**Engineer:** The target is a bacterial DUF596 domain-containing protein: MSEFQRLFAGRLWSVMSWEQLDAFWKRIGGEGWYVYAVGESVPAAPVTPEALAAFIEKIDALLRREHHHDYCGIVYADDLETPTFVKIFDPNNLGVSCGFSDNPPLPGWILSRVPPEDLKPAAPLPEGRRRWWRALFG

The starting minibinder is: MIEELKEILKKLEEKGGVDLEEEIEEFIEAVKKGKKDAIIEAMQKISNKAHEAYSKTGQTDKANYILNGALKMVFRHIKKKEEQ

A model of the two together, with the target as the first chain:
């Protein structure tokens, strides 16, 4: 099992409030971060620090706009103080029930210190998500 | 709403093989008081224990799904009460 697979299946901590998310983003920066949109090409290299900062700015705005609740609860990390692996769930793809699912949604995006692997989502990305991502990367 | 929340969280406890009795009681008390900050704090405690248990079998995302559903239910209820 690869390091990516171990982190993906491993223990995570939820960023429950928007205030916590503000603080959390400050812990992510510099060199060595892969940014992976699940459903797009798997990144072959870490992004530049400038591209990472741009992604964080855009994803933060997207989450607050589209997950318009008094709580966050859609960002998870392996460590809230020194993160190396972050799952970001798409507010428009959180499932339709308030209960149990044998097949919960995949995250929409992953920030990772280790190279990501293709998660092979079952459905194609909505066109709006593809355009959003490609406006940032390409 | 309260009884439905208890049922959901007890199933989370059962399926994860984790004792959440104290954490669930704290959460339910916070929900009854309608204190948003206390609700979030109590859910954080449930989440921390559930993720530890569910990660043992790679099922952390199943726990996330349940917990997000419970939060949505609670905050929708609070919003409806505020609109009345």
């Amino acid at each position: 099992m690869s390091e990516f697979q171990r982190l993906f299946a491993g223990r995570l901590w939820s960023v429950m409030s928007w205030e916590q998310l503000d603080a959390f983003w400050k812990r992510i920066g510099g060199e060595g971060w892969y940014v992976y949109a699940v459903g797009e090409s798997v990144p072959a290299a870490p992004v530049t620090p400038e591209a990472l900062a741009a992604f964080i700015e855009k994803i933060d705005a997207l989450l607050r706009r589209e997950h318009h609740h008094d709580y966050c609860g859609i960002v998870y990390a392996d460590d809230l103080e020194t993160p190396t692996f972050v799952k970001i769930f798409d507010p428009n793809n959180l499932g339709v029930s308030c209960g149990f699912s044998d097949n919960p949604p995949l995250p929409g995006w992953i920030l990772s210190r280790v190279p990501p692997e293709d998660l092979k989502p079952a459905a194609p990305l909505p066109e709006g998500r593809r355009r959003w991502w490609r406006a940032l990367f390409g | 709403m309260i009884e439905e929340l208890k049922e959901i969280l007890k199933k989370l406890e059962e399926k994860g093989g984790v004792d959440l009795e104290e954490e669930i009681e704290e959460f339910i008390e916070a929900v009854k008081k309608g204190k948003k900050d206390a609700i979030i704090e109590a859910m954080q405690k449930i989440s921390n224990k559930a993720h530890e248990a569910y990660s043992k079998t790679g099922q952390t995302d199943k726990a996330n799904y349940i917990l997000n559903g419970a939060l949505k239910m609670v905050f929708r209820h609070i919003k409806k009460k505020e609109e009345q």

**Analyst:** Every structure and outcome here is computed, with no experimental check.

**Engineer:** True or false: Asn68Val, in the binder's fourth helix, boosts predicted affinity.

**Analyst:** False; predicted affinity goes down. Asn68 hydrogen-bonds to the target's Gly73 backbone and Tyr76. Valine touches Gly73 but has no polar group to make those bonds, which probably explains the loss.

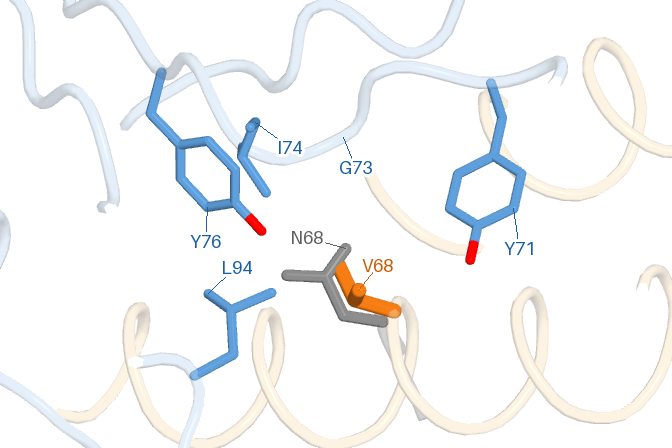
Asn68Val near target Gly73 and Tyr76, with the old side chain gray, the new one orange and target residues blue. The close-ups each come from a single predicted structure, whose polar contacts are dashed; a bond that most other predictions lack is treated as absent in the text.

**Engineer:** Up, down or flat: modelled binding after Gln44Met, in helix 3?

**Analyst:** Sharply down, in the prediction. Methionine lies against target Met16 and Gln20 but gives up glutamine's hydrogen bond to the Ser14 backbone. Nonpolar contact seems a poor substitute.

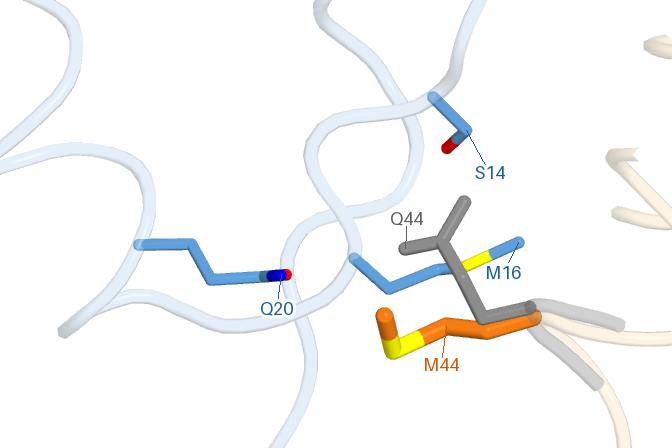
Gln44Met beside target Ser14, Met16 and Gln20.

**Engineer:** After Phe75Asn, in helix 4, is the binder expected to bind more or less avidly?

**Analyst:** Less avidly, as modelled. The ring rests against target Asp70 and Tyr71. Asparagine hydrogen-bonds to the target backbone at His68 and Asp70 but leaves Tyr71, suggesting that the aromatic contact is worth more.

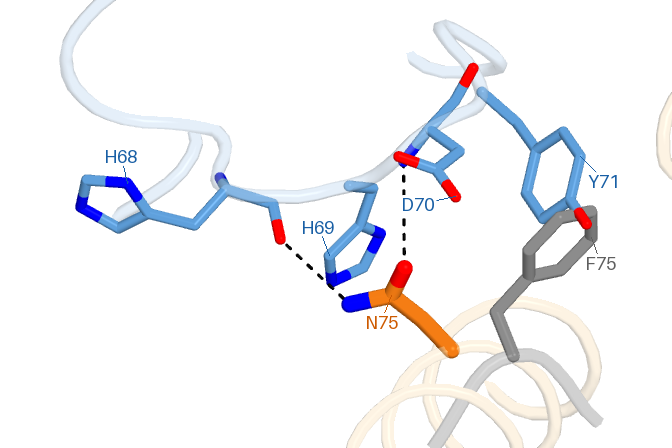
Phe75Asn with target His68, His69, Asp70 and Tyr71.

**Engineer:** If Ile40Leu + Phe75Tyr were the only differences from the incumbent, our best design so far, would predicted binding stay the same?

**Analyst:** No, it is predicted to decrease. In helix 3, Leu40 keeps target Tyr71 but loses Met16, while Tyr75 retains phenylalanine's partners. Leucine's different branching may matter, but neither replacement is tested alone.

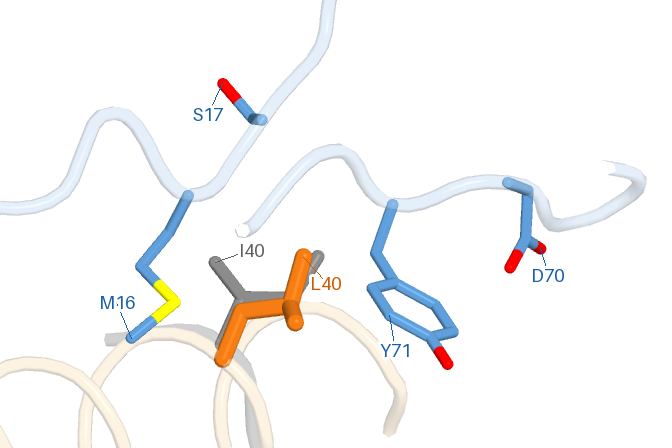
Ile40Leu near target Met16 and Tyr71.

**Engineer:** Is the Gln44Ile variant modelled to bind more tightly than the incumbent?

**Analyst:** No; modelled binding is far weaker. Like methionine, isoleucine keeps contact with target Met16 and loses the Ser14 hydrogen bond, strengthening the inference that this position needs its amide.

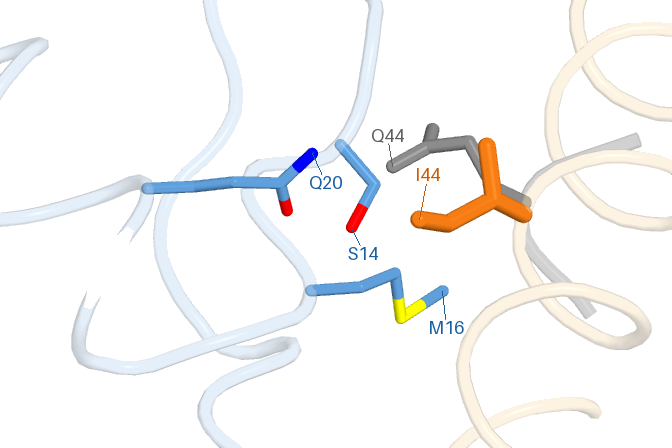
Gln44Ile beside target Ser14, Met16 and Gln20.

**Engineer:** Weaker or stronger in the prediction: His51Arg + Gly58Gln?

**Analyst:** Predicted to be much weaker. In helix 3, Arg51 trades histidine's hydrogen bond to the target's Leu12 backbone for one to Tyr76. Gln58, in a binder loop, settles against target Ala9. Arginine may be too long, or the loop may need glycine's flexibility.

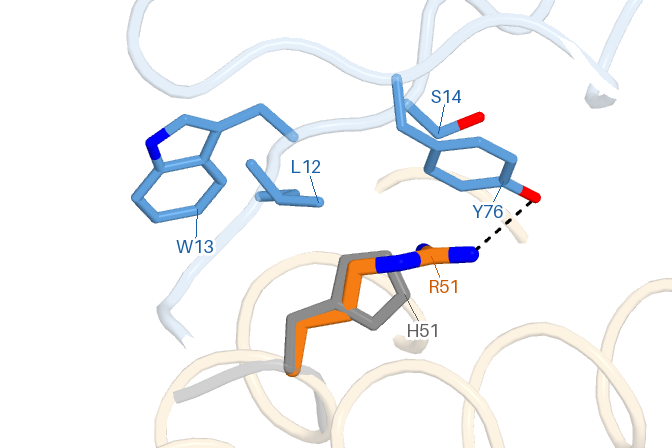
His51Arg near target Leu12 and Tyr76.

**Engineer:** True or false: Met43Gln + Gly69Gln raises computed affinity.

**Analyst:** False; computed affinity falls steeply. Gln43, in helix 3, still meets target Met16, while position 69, in helix 4, goes from grazing target Cys98 to grazing Leu94 and Gly95. The binder's Gln44 loses its bond to target Ser14, a possible cause that I can't assign to either replacement.

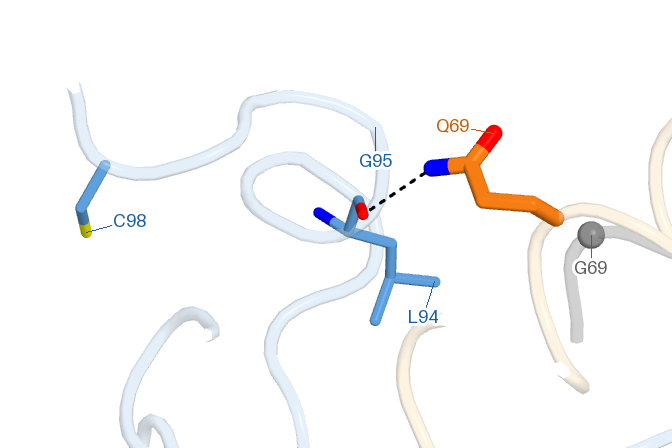
Gly69Gln with target Leu94, Gly95 and Cys98.

**Engineer:** Up, down or flat: predicted binding after Leu12Gly + Lys36Asn?

**Analyst:** Far down, with no reliably predicted arrangement of the complex. Lys36, in helix 3, normally forms a salt bridge with target Asp70, and the binder's Leu12 just brushes target Phe100. Losing the charge could hurt, as could destabilizing helix 1 with glycine.

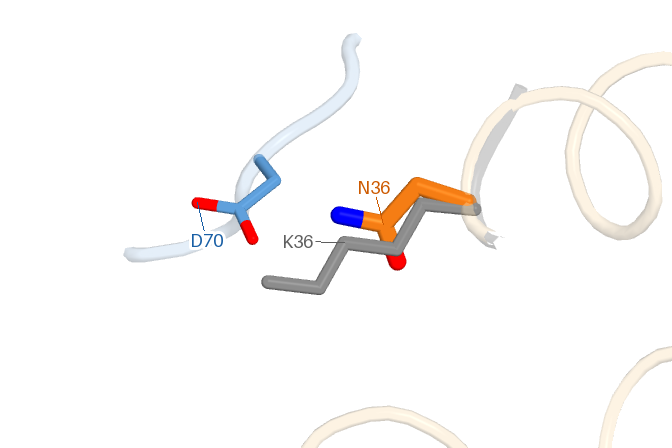
Lys36Asn and target Asp70.

**Engineer:** With Ser55Tyr, in helix 3, is modelled binding more or less avid?

**Analyst:** Less avid, the prediction suggests. Serine fits against target Gly10 and Arg11, whereas tyrosine keeps only Arg11. A large ring may sit poorly beside that target loop.

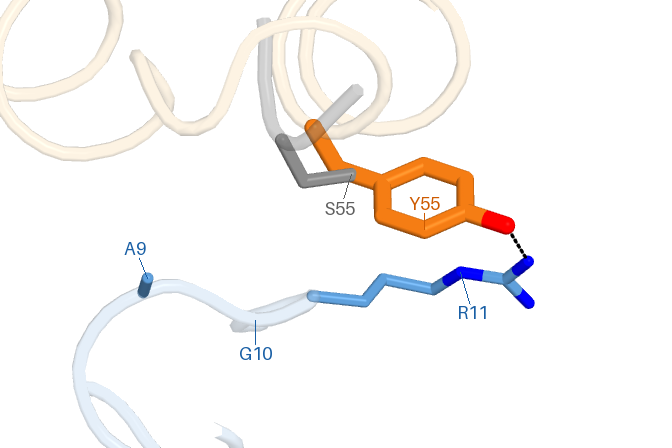
Ser55Tyr beside target Ala9, Gly10 and Arg11.

**Engineer:** With only Phe27Val + Ala50Ser changed, would computed binding remain the same?

**Analyst:** Yes, it is computed to be about the same. These positions, in helices 2 and 3, have no steady target contact before or after. Some contacts elsewhere drop out without evident cost. The starting design remains the incumbent.

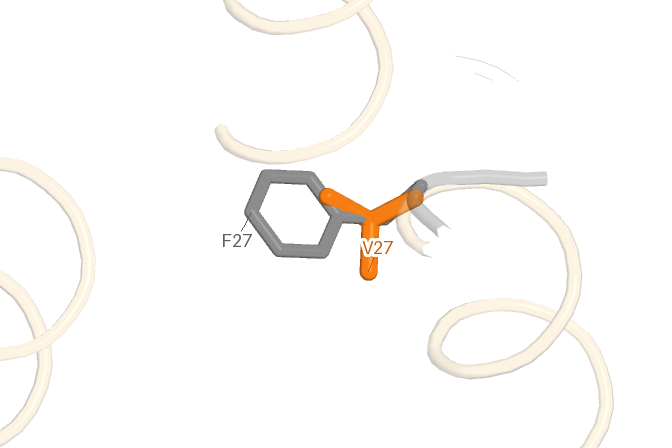
Phe27Val, with no target residue near enough to draw.

**Engineer:** Is Lys62Gln + Leu71Glu, both in helix 4, expected to bind more tightly?

**Analyst:** No; expected binding is far weaker, and the binder's placement becomes uncertain. In the incumbent, Lys62 meets target Asp102 and Pro104, and Leu71 leans on target Tyr71. Removing a positive charge near aspartate or pressing a carboxylate against a ring could each be costly.

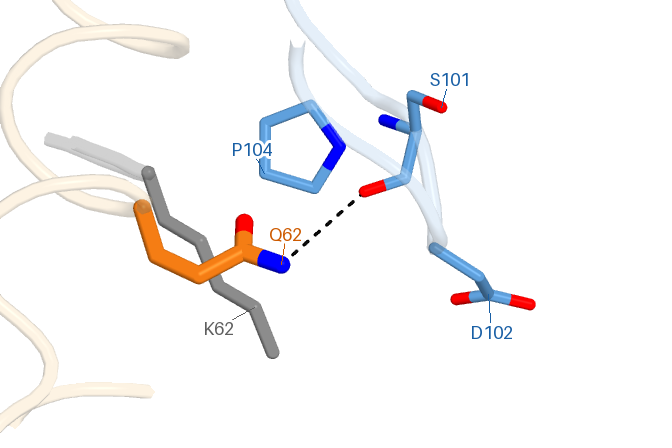
Lys62Gln near target Ser101, Asp102 and Pro104.

**Engineer:** Weaker or stronger, as modelled: His51Glu + Tyr65Val?

**Analyst:** Stronger in the prediction, so this becomes the incumbent. Glu51 loses the hydrogen bond to target Leu12 and only skims its surroundings. In helix 4, Val65 touches target Pro104 and Pro105, giving up tyrosine's hydrogen bonds to Ser97 and much of its contact with that loop. The binder's Thr60 gains a bond to the target's Ala9 backbone, but the contacts don't really explain the improvement.

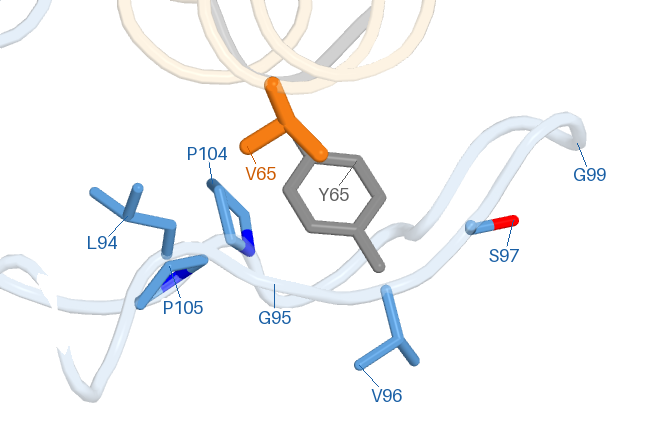
Tyr65Val near target Leu94, Ser97, Pro104 and Pro105.

**Engineer:** True or false: adding Glu52Lys, in helix 3, boosts predicted affinity.

**Analyst:** False; predicted affinity stays level, and Glu52 is retained. Lysine still lies along target Arg11, although like charges replace the salt bridge. That bridge apparently contributes little, perhaps because water screens it.

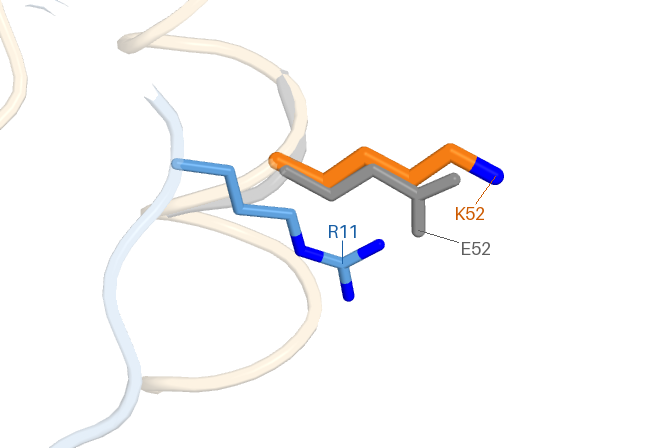
Glu52Lys beside target Arg11.

**Engineer:** Up, down or flat: computed binding after Asn64Val, in helix 4?

**Analyst:** Computed binding goes up, and Val64 joins the incumbent. It keeps asparagine's contact with target Tyr76 and adds Phe89, which the binder's Asp61 now also touches. A compact hydrophobic side chain plausibly suits these aromatic neighbours better than an amide.

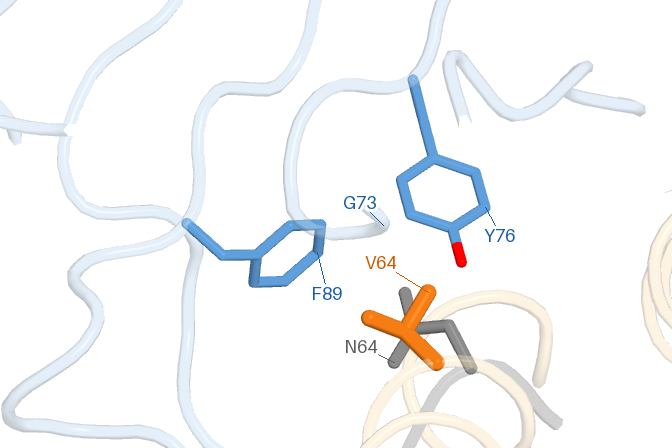
Asn64Val with target Gly73, Tyr76 and Phe89.

**Engineer:** After Glu51Arg, is the binder predicted to hold on more or less avidly?

**Analyst:** Much less avidly, as modelled, so Glu51 stays. In this incumbent, glutamate rests against target Tyr76. Arginine merely grazes target Leu12, and the binder's Asn48 loses a backbone hydrogen bond to target Arg11. Both variants with arginine here fare badly, perhaps from its length or its positive charge near Arg11.

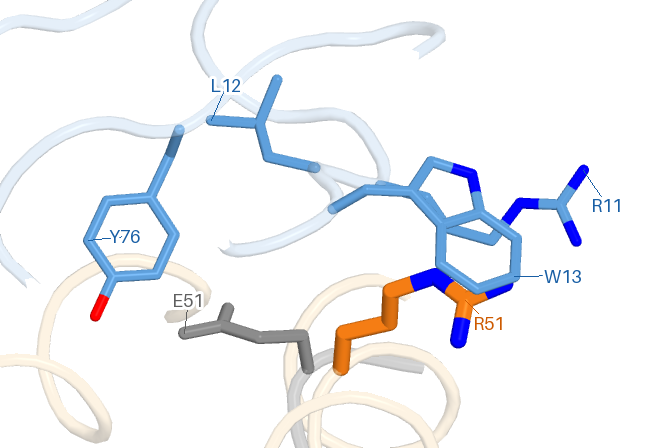
Glu51Arg near target Arg11, Leu12 and Tyr76.

**Engineer:** If Val65Tyr were the only difference from the incumbent, would modelled binding remain the same?

**Analyst:** No, it is modelled to increase, and the replacement is kept. Valine now touches only target Pro105. The restored tyrosine hydrogen-bonds to that residue's backbone and also reaches target Phe89, Asn93, Leu94, Cys98 and Pro104. This differs from its starting arrangement, and the ring probably fills space that valine leaves empty.

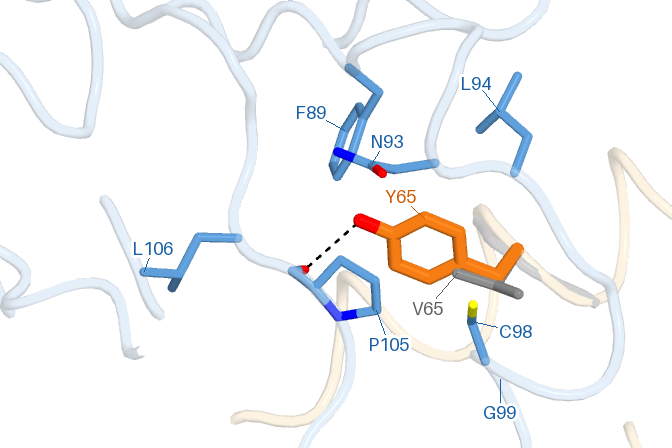
Val65Tyr among target Phe89, Asn93, Leu94, Cys98 and Pro105.

**Engineer:** Which design is best overall?

**Analyst:** This incumbent, which differs from the start by His51Glu + Asn64Val. It is predicted to bind far better, with a confidently modelled interface: MIEELKEILKKLEEKGGVDLEEEIEEFIEAVKKGKKDAIIEAMQKISNKAEEAYSKTGQTDKAVYILNGALKMVFRHIKKKEEQ

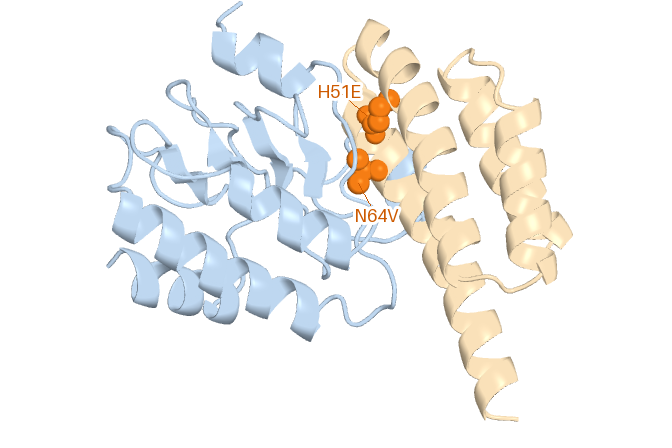
The final complex, with the target pale blue, the binder pale orange and the changed side chains, Glu51 and Val64, as orange spheres.

**Engineer:** What does this target want from a binder?

**Analyst:** On helix 4, the predictions favor a compact hydrophobic Val64 against target Tyr76 and Phe89, a large aromatic Tyr65 in the loop around target Leu94 and Pro105, and Phe75 against target Tyr71. They favor amides where the target offers backbone hydrogen bonds: Gln44 for Ser14, and Asn68 for Gly73. Helix 3 also does better with small Ser55 than with tyrosine, and with Glu51 than with arginine, though glutamate's advantage over histidine is never isolated. Support for the binder's Lys36, Ile40, Lys62 and Leu71 comes only from paired replacements.

The predictions argue against hydrophobic substitutes at binder positions 44 and 68, arginine at 51, a bulky ring at 55 and a small polar residue at 75.